Mutating a minibinder against an L,D-transpeptidase family protein

The target was an L,D-transpeptidase family protein from Hyphomicrobiales.

Target sequence: MRLVRSVFASADGRRLYFLDVGAWRVRCSIGKAGLTRAKREGDGKTPIGRFAILGWRFRPLATIRVRPLGPSRMIRLDDGWCDDPASGAYNRQIKLPFRFGHEKLWREDGKYDAVAILNYNMHPKQSEKGSAIFFHLCTSNYEITAGCVAITSADMNRIIPMLSRRASIMVS

Starting binder sequence: MKGKKLSKEELLKIAQEIMELVWDDPSVTDEELNKVKEVLKKAVKEGMIPSVIFRELEKVLKNKDPELIKKIKKVLGV

All structures, and all gains, losses and ties reported here, were computed rather than measured.

Step 1 made K37D+K41A in the binder's second helix, and the variant scored far below the starting design. Both lysines had rested against target L61, and K37 had hydrogen bonded to the backbone of target A62 and I64. The variant could not be placed reliably on the target. Shorter side chains unable to donate hydrogen bonds probably lost hold of this loop, though neither mutation was tested alone.

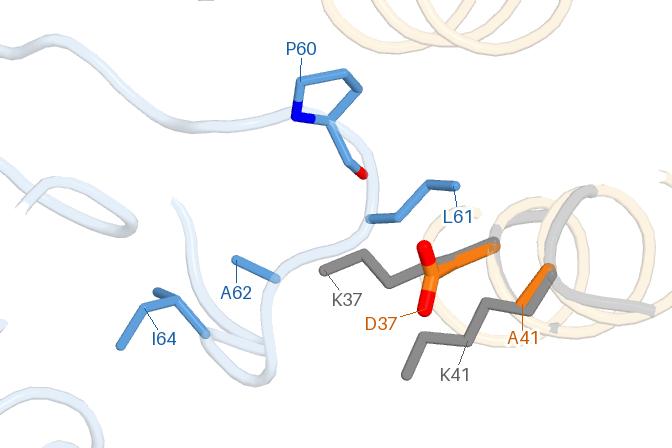
K37D+K41A laid onto the earlier pose near target P60, L61, A62 and I64, with old side chains gray, new ones orange and target residues blue. Each close-up shows one of several predicted models, with close polar atoms joined by dashes; the text counts only contacts that most of the models share.

Step 2 combined G3D, in a binder loop, with Q16M in the first helix. Computed binding stayed about level, and the starting design was kept. Position 3 made no lasting contact either way. Q16 had touched target P60 and R76 and hydrogen bonded to the L77 backbone, whereas methionine lay against target P60, L77 and W106. The new nonpolar contacts may have roughly repaid the lost bond.

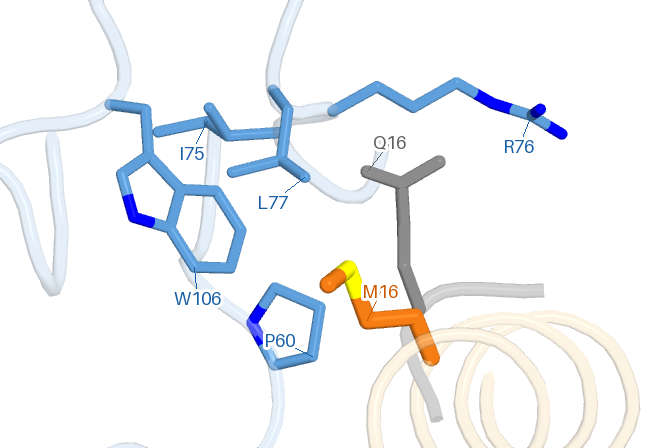
Q16M among target P60, R76, L77 and W106.

In step 3, L40T in the second helix came out behind the starting design in the prediction. Leucine and threonine both only grazed target L61, so the local contacts did not explain this. Elsewhere, binder A15 left L61 and binder Q16 lost its bond to target L77, hinting that the smaller, polar residue had shifted the helices.

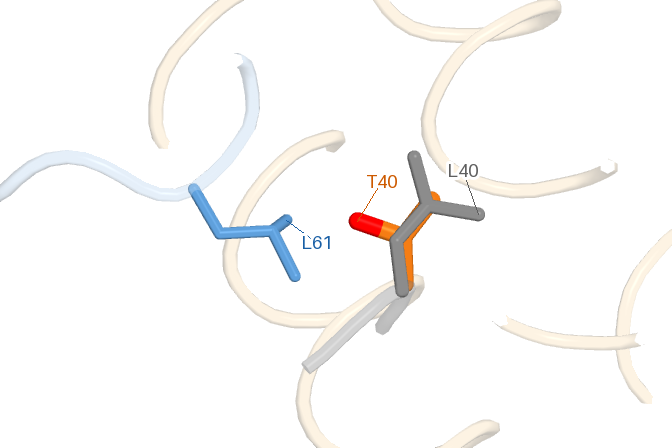
L40T beside target L61.

Step 4 tried Q16V in the first helix, which scored above the starting design and became the best design so far. Valine gave up the bond to target L77 but kept contact with P60 and R76 and added W106. Binder L12 also reached target W106, binder E17 formed a salt bridge with target R76, and binder M19 met target M74. Binder A15 lost its contact with target L61, and binder W23 its bond to target S72. Methionine had reached W106 without benefit, so valine's compact shape, more than nonpolar character alone, probably helped the helix settle.

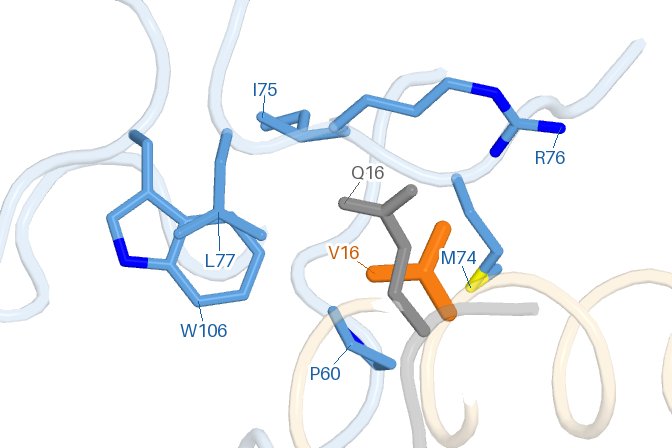
Q16V with target P60, M74, R76 and W106.

With L12K+V16D, both in the first helix, step 5 sent computed binding far down from the Q16V design. Lysine lost the leucine's contact with target W106 and found no stable partner. Aspartate still touched target P60 but no longer R76 or W106, and the contacts recently gained by binder E17 and M19 disappeared. Charged groups seemed ill suited to the nonpolar rings of this patch.

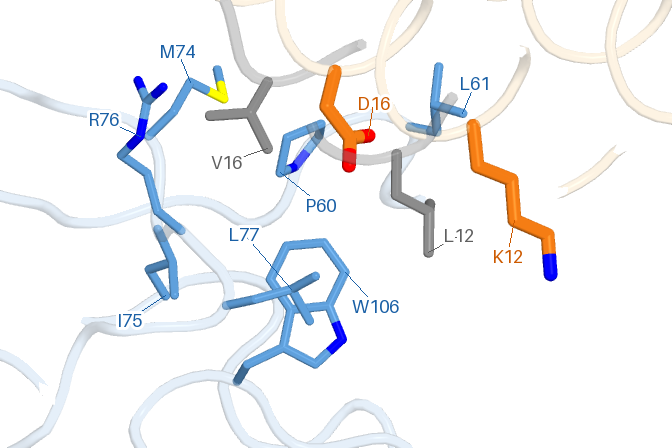
L12K+V16D near target P60, R76, L77 and W106.

Step 6 made L12E alone, and it scored below the best design so far. The contact with target W106 vanished, and the glutamate sat near target E108. Lost nonpolar contact and repulsion between like charges were both plausible costs.

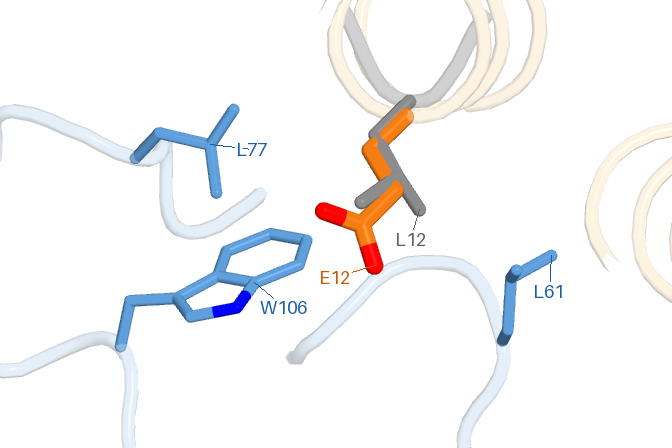
L12E with target L61, L77 and W106.

Step 7, D30S in the second helix, came out far behind in the prediction. Aspartate had formed a salt bridge with target R67, while the short, neutral serine merely brushed R65 and R67. Binder W23 regained its bond to target S72, but that did not compensate. The arginine appeared to need a negatively charged partner here.

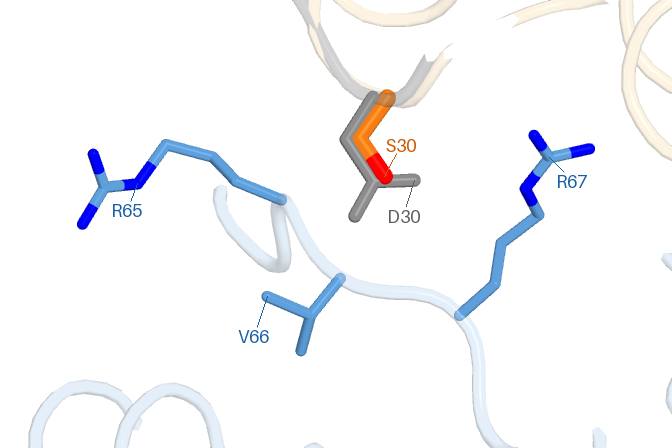
D30S beside target R65, V66 and R67.

Step 8 introduced L33V+K41R in the second helix. Computed binding went up, and both mutations joined Q16V in the best design so far. Valine kept the leucine's contact with target R67. Arginine lay against target L61 as lysine had, and added hydrogen bonds to the backbone of L61 and A62, although binder K37 stopped leaning on L61. Arginine's long reach and broad donor group suit exposed backbone carbonyls, a plausible source of the gain, but the two mutations were not separated.

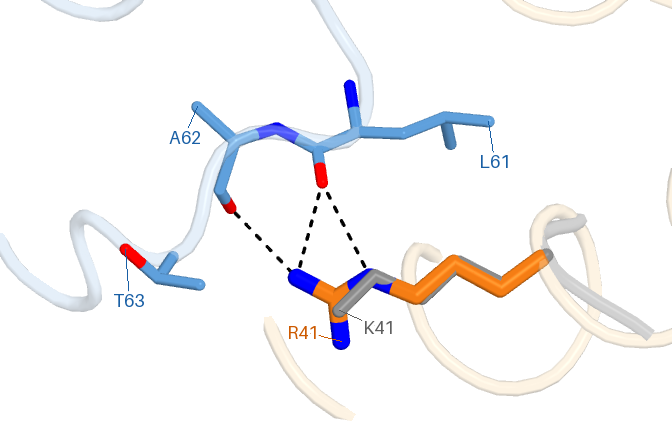
K41R with target L61, A62 and T63.

In step 9, the first helix received E20L and the variant scored far below the best design so far. Glutamate had touched target M74, hydrogen bonded to its backbone and formed a salt bridge with target R76. Leucine retained only the side-by-side contact with M74, and binder V33 came away from target R67. Nonpolar contact apparently could not replace the carboxylate's polar interactions.

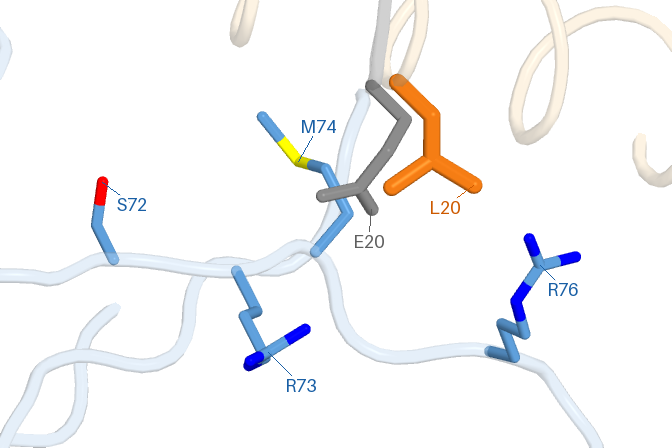
E20L near target S72, R73, M74 and R76.

Step 10 placed D24H in the first helix. It came out ahead in the prediction and was carried forward with Q16V+L33V+K41R. Aspartate had hardly reached target S72, whereas histidine hydrogen bonded to the backbone of that strand residue. Binder L40 also settled against target L61. The larger side chain, able to donate as well as accept a hydrogen bond, probably extended the binder's hold along the strand.

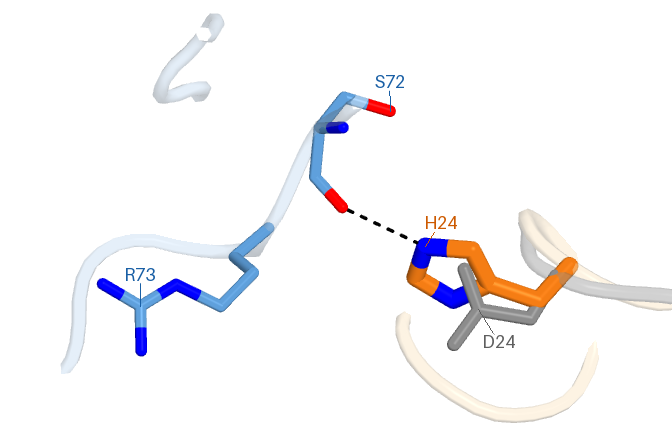
D24H beside target S72 and R73.

Step 11 tested D30E in the second helix, which scored about the same as the best design so far and was not retained. Glutamate preserved the salt bridge with target R67, bonded to its backbone and lay against V66 and R67. These extra contacts brought no clear benefit. Together with D30S, this suggested that charge mattered more than length at this position.

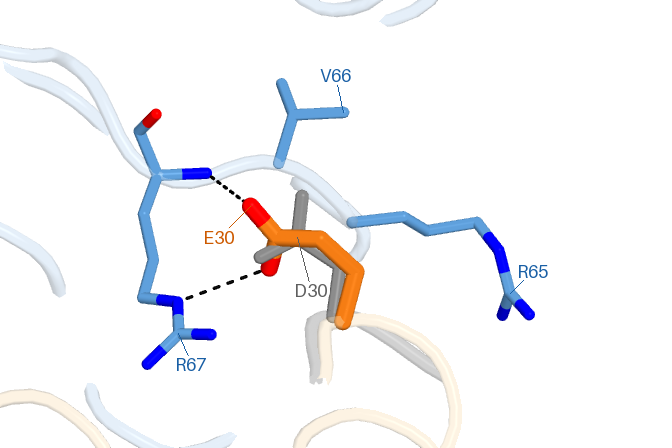
D30E with target R65, V66 and R67.

Step 12 paired W23D in the first helix with D30L in the second, and computed binding went down sharply. Tryptophan had nestled against target F58, R67 and M74, with a hydrogen bond to S72 and another from its own backbone to R67. Aspartate kept the M74 contact and formed a salt bridge with R67, while leucine at position 30 gave up that position's bridge and touched target V66. The backbone of binder V28 also lost its bond to R67. A relocated salt bridge seemed a poor substitute for the original arrangement, though each mutation's share was unresolved.

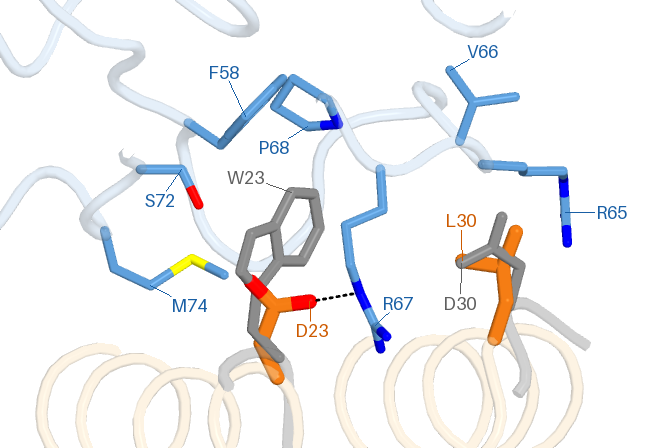
W23D+D30L among target F58, V66, R67, S72 and M74.

In step 13, E20L+V33F, one mutation in each of those helices, came out far behind in the prediction. Leucine again lost the bond to the target M74 backbone and the bridge to R76. Phenylalanine met target M74 instead of R67, and binder M19 lost its own contact with M74, perhaps through crowding. Since E20L alone had already been very costly, the effect of V33F remained unclear.

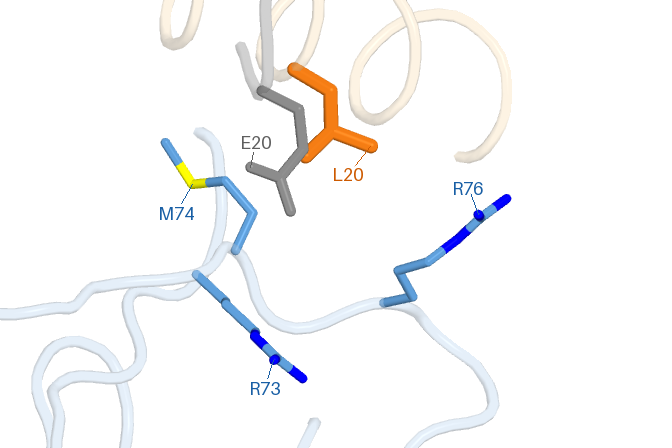
E20L with target R73, M74 and R76.

Step 14 made E17L+V44A, in the first and second helices respectively. The prediction was essentially unchanged, and neither mutation was kept. Position 44 only skimmed target L61 with either side chain. Leucine at position 17 made no lasting contact, and the salt bridges from binder E17 and E20 to target R76 both disappeared. Pairing with R76 therefore looked dispensable, pointing to the M74 backbone bond as the likelier reason E20 mattered.

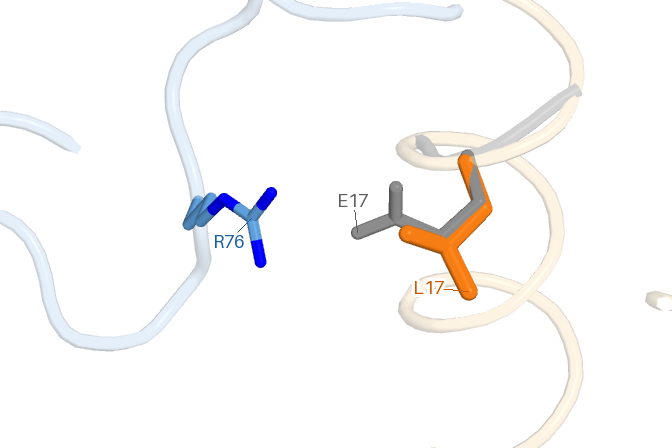
E17L beside target R76.

Step 15, V22Y+W23Y in the first helix, scored below the best design so far. Position 22 stayed at the fringe of target R67. Tyrosine at position 23 kept the contacts with target F58, R67 and M74 and the backbone bond to R67, but touched S72 without hydrogen bonding to it. Binder V33 also lost contact with R67. The smaller ring may have filled this site less well, although a cost from V22Y could not be excluded.

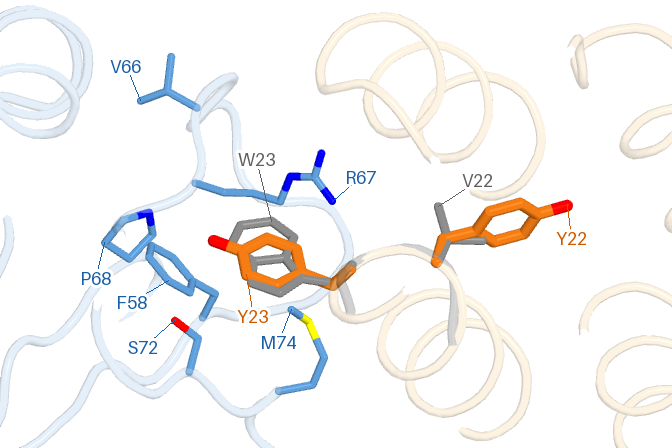
V22Y+W23Y near target F58, R67, S72 and M74.

Step 16 shortened a first-helix side chain with E20D, and computed binding went down. Aspartate still touched target M74 but lost the bond to its backbone, the contact with R73 and the bridge to R76. Binder L40 also left target L61. With the charge unchanged, the likely cause was insufficient reach to the target strand.

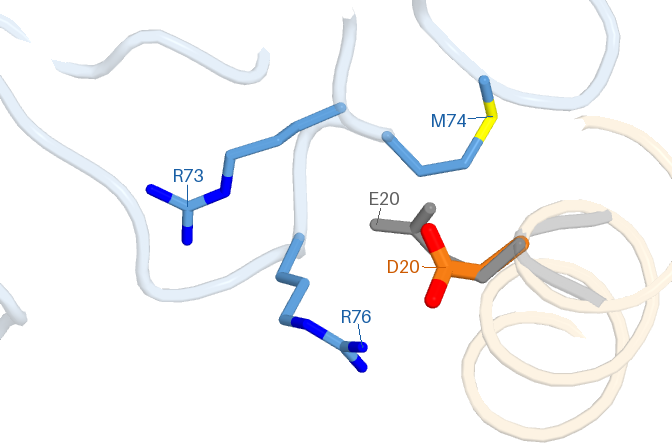
E20D with target R73, M74 and R76.

The best design overall was the one from step 10, carrying Q16V+D24H+L33V+K41R. It scored far above the starting design, and its interface was predicted with confidence.

Final binder sequence: MKGKKLSKEELLKIAVEIMELVWHDPSVTDEEVNKVKEVLRKAVKEGMIPSVIFRELEKVLKNKDPELIKKIKKVLGV

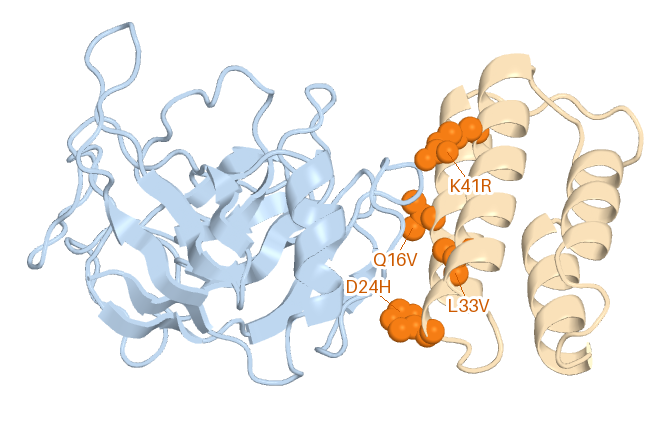
The final complex, with the target pale blue, the binder pale orange and the side chains of Q16V+D24H+L33V+K41R as orange spheres.

On the binder's first helix, the predictions favored nonpolar side chains facing target P60, L77 and W106, with leucine at position 12 and a compact valine at 16. Along the target strand from S72 to M74, they favored side chains that reached the backbone and hydrogen bonded to it: glutamate at 20 and histidine at 24. Between these, the large ring of binder W23 covered target F58, R67 and M74.

On the second helix, they favored an acid of either length at position 30 for target R67, and leucine at 40. Long hydrogen-bond donors, binder K37 and R41, held the target loop from L61 to I64, though the evidence for them, as for binder V33 and W23, came from paired mutations. Changes to avoid, by these predictions, were adding charge beside target W106, making position 20 shorter or nonpolar, removing the acid at 30, replacing W23, and trimming positions 37 and 41 together.